# Nanobody variants against a bacterial PE-PGRS family protein

The target, a bacterial PE-PGRS family protein: MITVNVKPGSKKGPLVQTHDDGTLTIYVPERAVDGKANEAVTKLLAAHLGVPKSRLELVSGATARVKRFRVTP

The starting nanobody, numbered sequentially along its chain: EVQLVESGGGLVQPGGSLTLSCAASGFTFILSAMAWYRQAPGKKRELVAGIGTGGITNYMDSVKGRFTISRDNAKNSVYLQMNSLRAEDTAVYYCAAIDNFDDDDVAYWGQGTLVTVSS

Computed backbone of the complex, before any changes:
Amino acid sequence: MITVNVKPGSKKGPLVQTHDDGTLTIYVPERAVDGKANEAVTKLLAAHLGVPKSRLELVSGATARVKRFRVTP
Amino acid sequence: EVQLVESGGGLVQPGGSLTLSCAASGFTFILSAMAWYRQAPGKKRELVAGIGTGGITNYMDSVKGRFTISRDNAKNSVYLQMNSLRAEDTAVYYCAAIDNFDDDDVAYWGQGTLVTVSS
Repeated sequence: MITVNVKPGSKKGPLVQTHDDGTLTIYVPERAVDGKANEAVTKLLAAHLGVPKSRLELVSGATARVKRFRVTP
Repeated sequence: EVQLVESGGGLVQPGGSLTLSCAASGFTFILSAMAWYRQAPGKKRELVAGIGTGGITNYMDSVKGRFTISRDNAKNSVYLQMNSLRAEDTAVYYCAAIDNFDDDDVAYWGQGTLVTVSS
């Protein structure tokens, strides 16, 4: 399980920030209201982890700032 | 034009080691996650190891502790150090640039390098 704190509509984005507790903050320029923020977050996370997008599953938080992903085999 | 050129494959005894190399050109290497896939005869191509843009690595279970993926962004290169090789590691190994923009998993494939583990 990977916990991601999403910062949509951010001038800092695209950016992945790692924390000591193993969580991530992902900044994306896409706004939440456009519905594109989740796709942008998934793409950045996959590139950060070195896995294809097809190996990432959003487990929870589809409409929330805090999202949890699983890397599938 | 995009090129991924693998080298370092060959014949090795069980328990032996090989280092595979992949030289990349024609795209922005530092922005791409990279991977090694392999395909044994009669089997599907499978993800062996991946490395993210910041150096985070992942491995299939059967190679953990034996294989190490690394990248050198100054040389636009990806490596796979393979130790404690087993007969079941025999395959064609492919360097891949992971596609994070389209529906496909892989944007670019290398031509492959054959690794044979045999007595």

Nothing here has been measured in an assay: all structures and effects on binding are a model's predictions.

## Trial 1: A33G

The nanobody's Ala33, in CDR1, rests against Ala47 in a target helix. Removing its methyl group with A33G is predicted to be advantageous, and this variant becomes the working design.

Gly33 only grazes target Ala47 and Gly50, but contacts form elsewhere: binder Thr53 packs against target Ala47, Ile98 against Ala46, and Asn100 against Leu44. Binder Ile56 loses its packing with target Leu49. The smaller residue probably lets the surrounding loops settle closer to the helix.

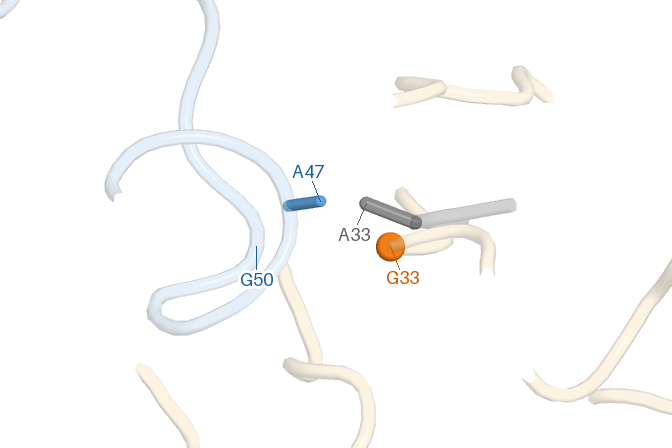
A33G beside target Ala47 and Gly50, with the old side chain in gray, the new in orange and target residues in blue. Each close-up shows one of several predicted models, with close polar atoms joined by dashes; only those that persist from model to model count as bonds in the text.

## Trial 2: D104Q and D105Y

In the binder's CDR3, Asp104 makes a backbone hydrogen bond to target Lys53, while Asp105 lies against Pro52 and Ser54 and hydrogen-bonds to that serine's backbone and side chain. With glutamine and tyrosine in their places, predicted binding is far weaker.

The model cannot place this variant reliably, and it is dropped. Tyrosine may be too bulky to reproduce aspartate's hydrogen bonds, though either replacement could be responsible.

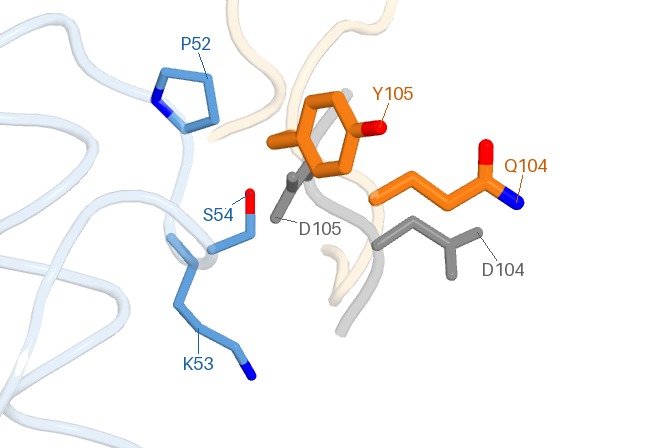
D105Y and D104Q with target Pro52, Lys53 and Ser54.

## Trial 3: I51H, G52H, I56S and D103E

In CDR2, Ile51 and Gly52 lightly touch the target's Ala47 to Gly50 stretch, and Ile56 leans on its His48. Asp103, in CDR3, forms a salt bridge with target Lys43. The variant with all four replacements ranks far lower and is set aside.

No trustworthy pose emerges. The histidines could crowd the end of the target helix, and serine offers less packing surface than isoleucine, but these effects cannot be separated.

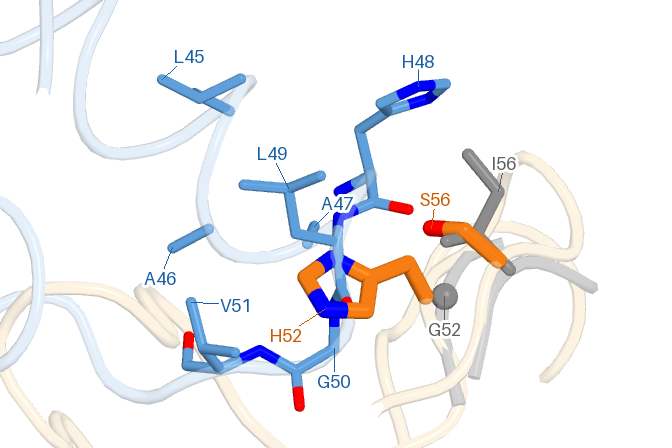
G52H and I56S, laid onto the working design's pose, beside target Leu45 through Val51.

## Trial 4: T53L

Thr53 in CDR2 packs against target Ala47, and their backbones share a hydrogen bond. Leucine here is expected to hurt badly, so threonine stays.

The binding geometry becomes uncertain. Where two backbones approach this closely, there may be little room for a longer side chain.

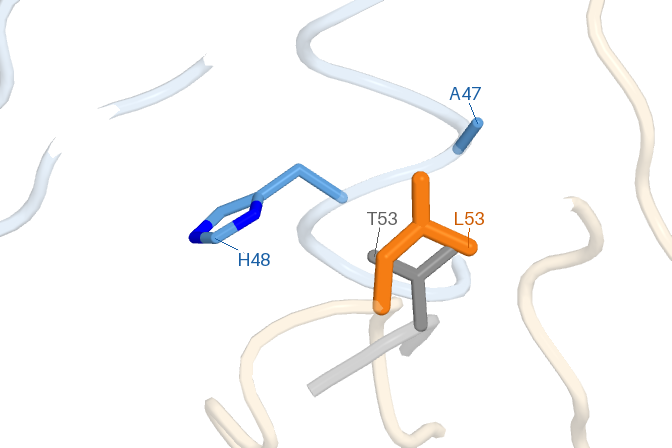
T53L next to target Ala47 and His48.

## Trial 5: N58F and I98R

Asn58 in CDR2 hydrogen-bonds to the backbone of target Leu49 and Gly50. Ile98 in CDR3 covers target Ala46, Gly50, Val51 and Pro52. Changing them to phenylalanine and arginine is predicted to be severely damaging, and neither is kept.

Without a dependable pose, chemistry suggests two possible causes. Phenylalanine's side chain cannot make asparagine's hydrogen bonds, and arginine brings a charge to a largely nonpolar patch.

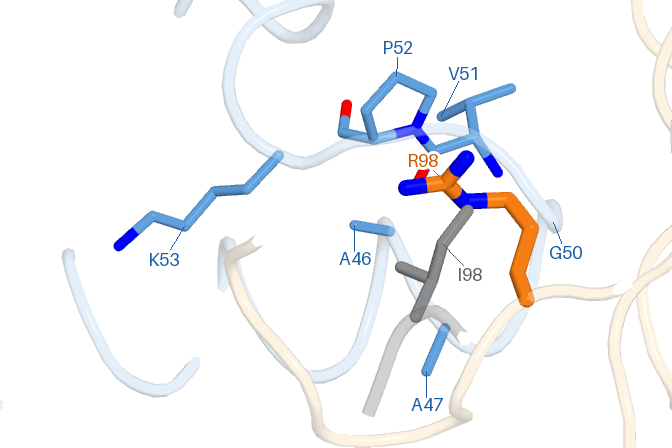
I98R with target Ala46, Ala47 and Gly50 through Lys53.

## Trial 6: I98Y, N100W, F101L and D105V

All four positions lie in CDR3. Ile98 covers the target's nonpolar patch, Asn100 meets its Leu44, Phe101 makes a backbone hydrogen bond to its Lys43, and Asp105 holds its Ser54. The combination ranks far below the working design, which stands.

The model finds no convincing arrangement. Two large aromatic rings may overfill the interface, and valine lacks aspartate's hydrogen-bonding groups, but no single replacement can be blamed.

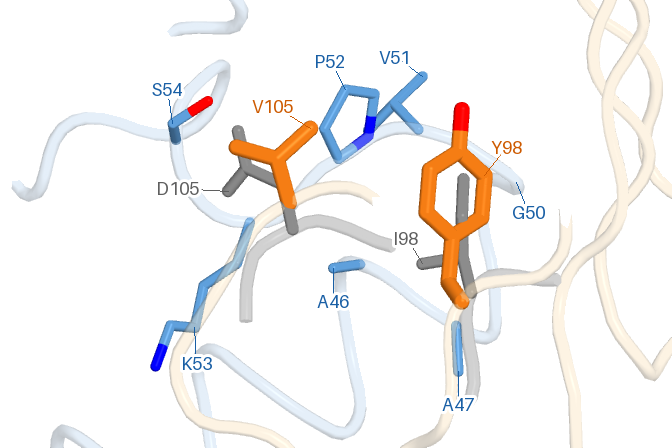
I98Y and D105V near target Ala46, Ala47 and Gly50 through Ser54.

## Trial 7: D102S

Asp102 in CDR3 makes a backbone hydrogen bond to target Lys53. Serine is predicted to be tolerated, ranking about the same, and the working design is unchanged.

Ser102 keeps that bond, plausibly because it does not depend on the side chain. Binder Asp99 gains a salt bridge with target Lys53, while Ile98 loses its packing against target Ala46 and Pro52, and Asn100 against Leu44. The gain and losses may roughly cancel.

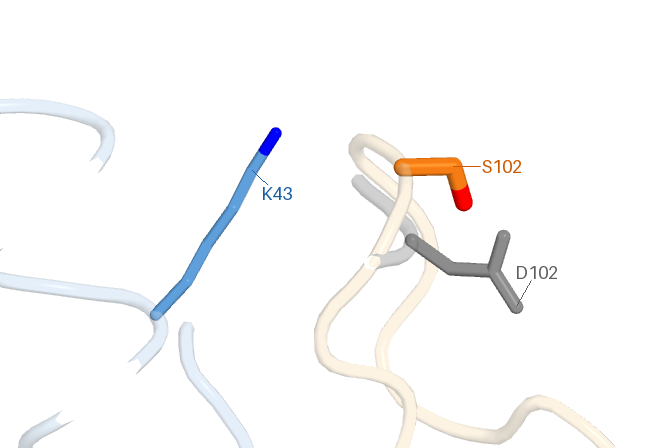
D102S shown with target Lys43.

## Trial 8: T53E

This replacement puts glutamate where binder Thr53 packs and hydrogen-bonds with target Ala47. Predicted binding is weaker, and threonine is retained.

The setback is smaller than with leucine, although the pose is again unresolved. Both results fit a site that prefers a compact side chain to a longer one, charged or not.

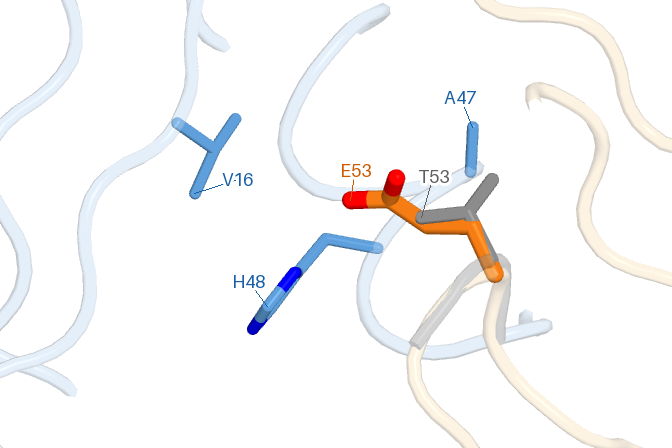
T53E among target Val16, Ala47 and His48.

## Trial 9: N100E

Asn100 in CDR3 sits against target Leu44. Glutamate at this position is predicted to be highly damaging and is not adopted.

No reliable contacts can be read from the model. Although target Lys43 is nearby, pressing a charged group against leucine may cost more in lost hydration than the lysine can repay.

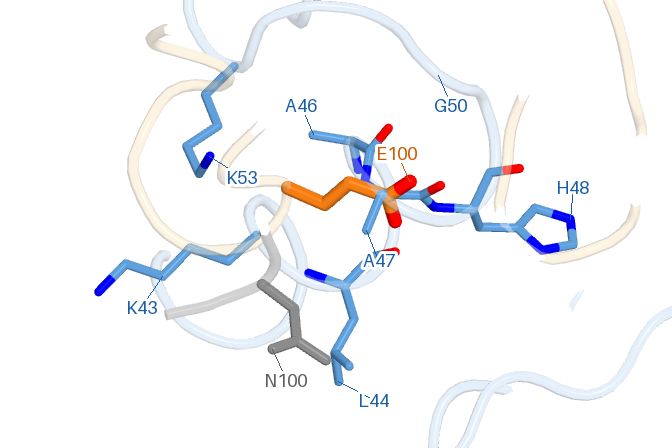
N100E, overlaid on the working design's pose, with target residues including Lys43, Leu44 and Ala47.

## Trial 10: D99E, F101Q, D102H and D104H

In CDR3, Asp99 brushes target Lys43, Ala47 and Lys53. Phe101 makes a backbone hydrogen bond to target Lys43, as Asp102 and Asp104 do to Lys53. Together the four replacements are expected to help, and all enter the working design.

The new residues make only glancing contacts: Glu99 with target Ala47, Gln101 with Pro14 and Lys43, His102 with Lys43 and Lys53, and His104 with Lys53. These contacts do not explain the gain, and no one replacement can take the credit.

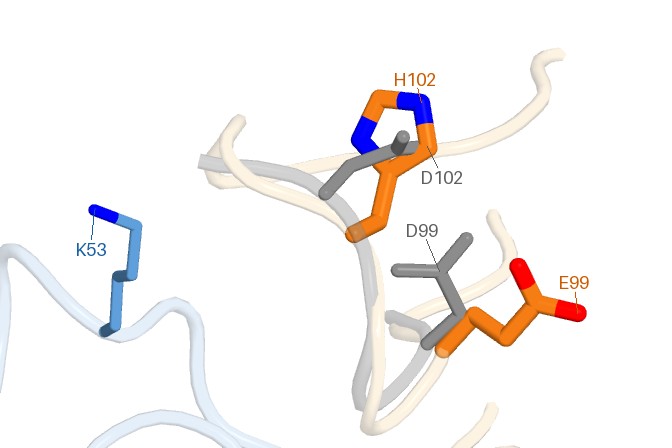
D102H and D99E with target Lys53.

## Trial 11: I56S, I98Y, N100P and D105V

Binder Ile56 contacts target His48, Ile98 the nonpolar patch, Asn100 Leu44, and Asp105 Pro52 and Ser54. Replacing all four makes predicted binding much weaker, and the variant is discarded.

Its placement on the target is uncertain. Several anchoring contacts are probably disturbed at once, so the result says little about any individual replacement.

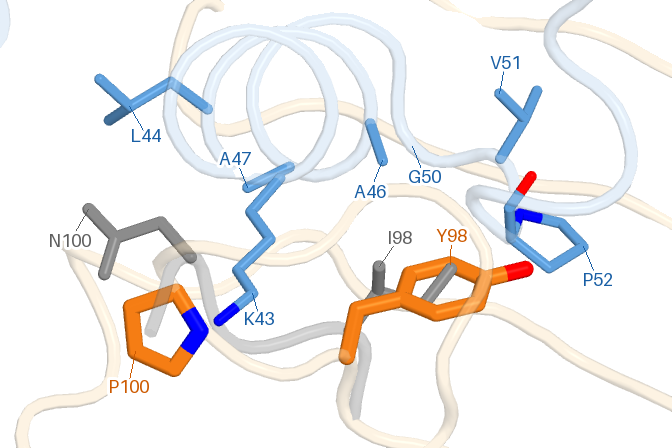
I98Y and N100P, laid onto the working design's pose, with target residues including Lys43, Leu44, Ala46 and Pro52.

## Trial 12: I98M and D105Q

Binder Ile98 and Asp105 both touch target Pro52, with the aspartate also bonded to Ser54. With methionine and glutamine there, the variant ranks far lower, so both original residues remain.

Even these moderate changes leave no credible pose. The site may need isoleucine's branched shape, aspartate's short reach and negative charge, or both.

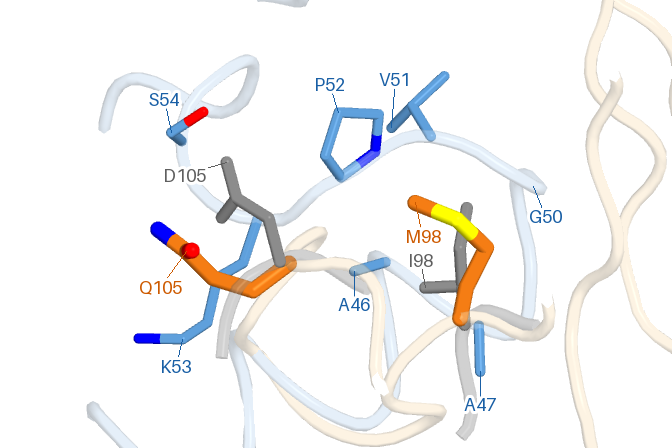
I98M and D105Q, superimposed on the working design's pose, beside target Ala46, Ala47 and Gly50 through Ser54.

## Trial 13: H104D

His104 in CDR3 makes only faint contact with target Lys53. Returning it to the starting aspartate is predicted to be advantageous, and the replacement is carried forward.

Asp104 touches the lysine just as lightly. A negative charge near a positive one may help without forming a salt bridge. The result also suggests that the gain in trial 10 arises among its other replacements.

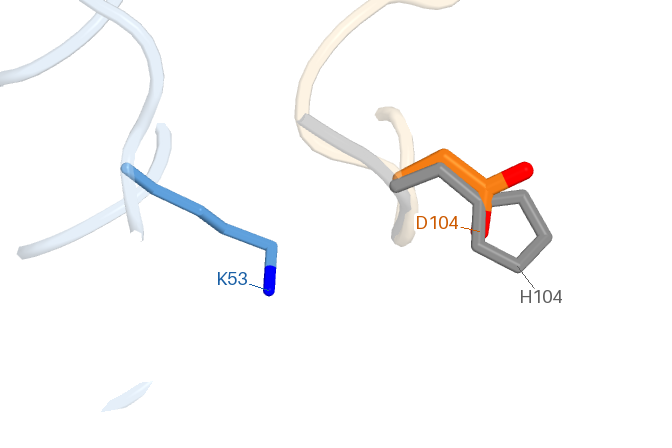
H104D near target Lys53.

## Trial 14: E99D and N100P

In CDR3, Glu99 skims target Ala47 and Asn100 rests on target Leu44. With aspartate and proline in these positions, predicted binding is stronger, and both join the working design.

Asp99 has no consistent target contact, whereas Pro100 lies against target Lys43, Leu44 and Ala47. A close approach between like charges, binder Asp103 and target Glu39, also disappears. Proline may fit the helix surface and stiffen the loop, though this trial does not separate its effect from that of Asp99.

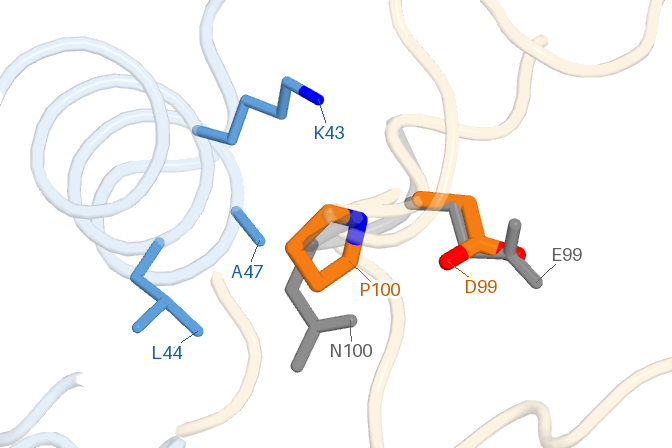
N100P and E99D with target Lys43, Leu44 and Ala47.

## Trial 15: I51L

Ile51 in CDR2 only just reaches target Gly50. Its isomer leucine is expected to hurt, so isoleucine stays.

Leu51 grazes target Leu49 and Gly50. Binder Asn58 gains packing against target Val51 but loses its hydrogen bond to the Gly50 backbone, and binder Thr53 stops packing against Ala47. Ile51 therefore seems to matter by positioning its neighbors in the loop.

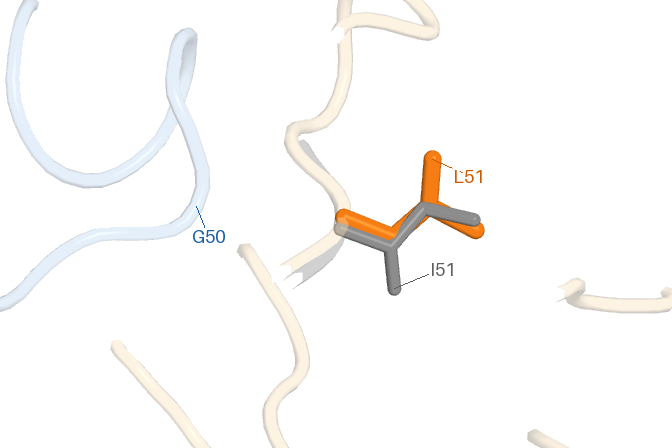
I51L beside target Gly50.

## Trial 16: P100W

Binder Pro100 sits against target Lys43, Leu44 and Ala47. The tryptophan variant ranks lower, and the working design keeps proline.

Trp100 retains the packing with target Lys43 and Leu44 and reaches Pro14 and Pro29, but gives up Ala47. The wider reach apparently does not make up for losing proline's close fit or its restraint on the backbone.

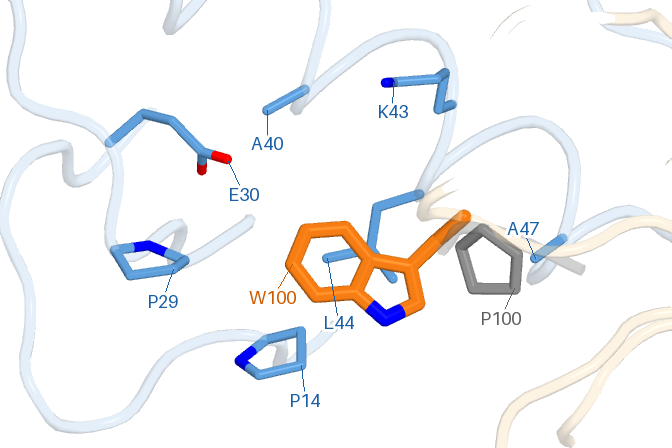
P100W among target residues including Pro14, Pro29, Lys43, Leu44 and Ala47.

## Trial 17: D104W

Binder Asp104 lies at the edge of the interface, in light contact with target Lys53. Tryptophan here is predicted to be damaging and is not kept.

Trp104 makes the same marginal contact and adds no packing. Since aspartate outranks both histidine and tryptophan, charge probably matters more than surface area at this position.

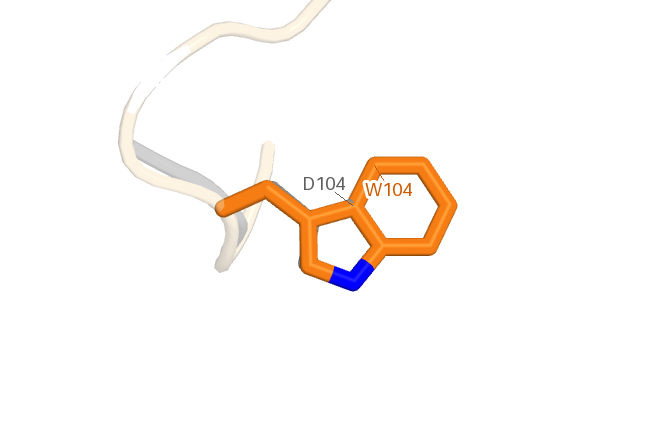
D104W, with no target residue close enough to be drawn.

## The highest-ranking design

The working design from trial 14 is the best of the series. It ranks far above the start, and its interface is predicted with confidence. Its net replacements are A33G, N100P, F101Q and D102H, with positions 99 and 104 back at aspartate.

Its sequence: EVQLVESGGGLVQPGGSLTLSCAASGFTFILSGMAWYRQAPGKKRELVAGIGTGGITNYMDSVKGRFTISRDNAKNSVYLQMNSLRAEDTAVYYCAAIDPQHDDDVAYWGQGTLVTVSS

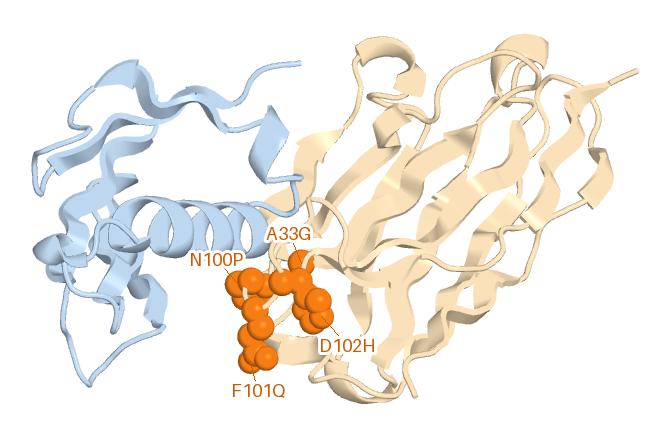
The whole final complex, with the target in pale blue, the binder in pale orange and side chains that differ from the start as orange spheres.

## What this target wants from a binder

The predictions favor a close fit along the target's Lys43 to Arg55 stretch. On the binder, that means glycine at 33, compact threonine at 53, and Asn58 hydrogen-bonding to the target backbone, apparently supported by Ile51. Binder Ile56 and framework Leu47 add packing against target His48 and Arg55, respectively.

In CDR3, the favored design puts Ile98 on the nonpolar patch and Pro100 against the helix. Aspartates serve the polar surroundings: Asp103 pairs with target Lys43, Asp104 sits near Lys53, and Asp105 hydrogen-bonds to Ser54. Position 102 appears more permissive. Binder positions 56, 58, 98, 103 and 105 change only in combinations, so their individual requirements are less certain.

The predictions argue against longer side chains at 53, glutamate or tryptophan at 100, removing the negative charge at 104, and combinations that disturb Ile98 or Asp105. On this surface, they favor compact, well-placed residues over added bulk.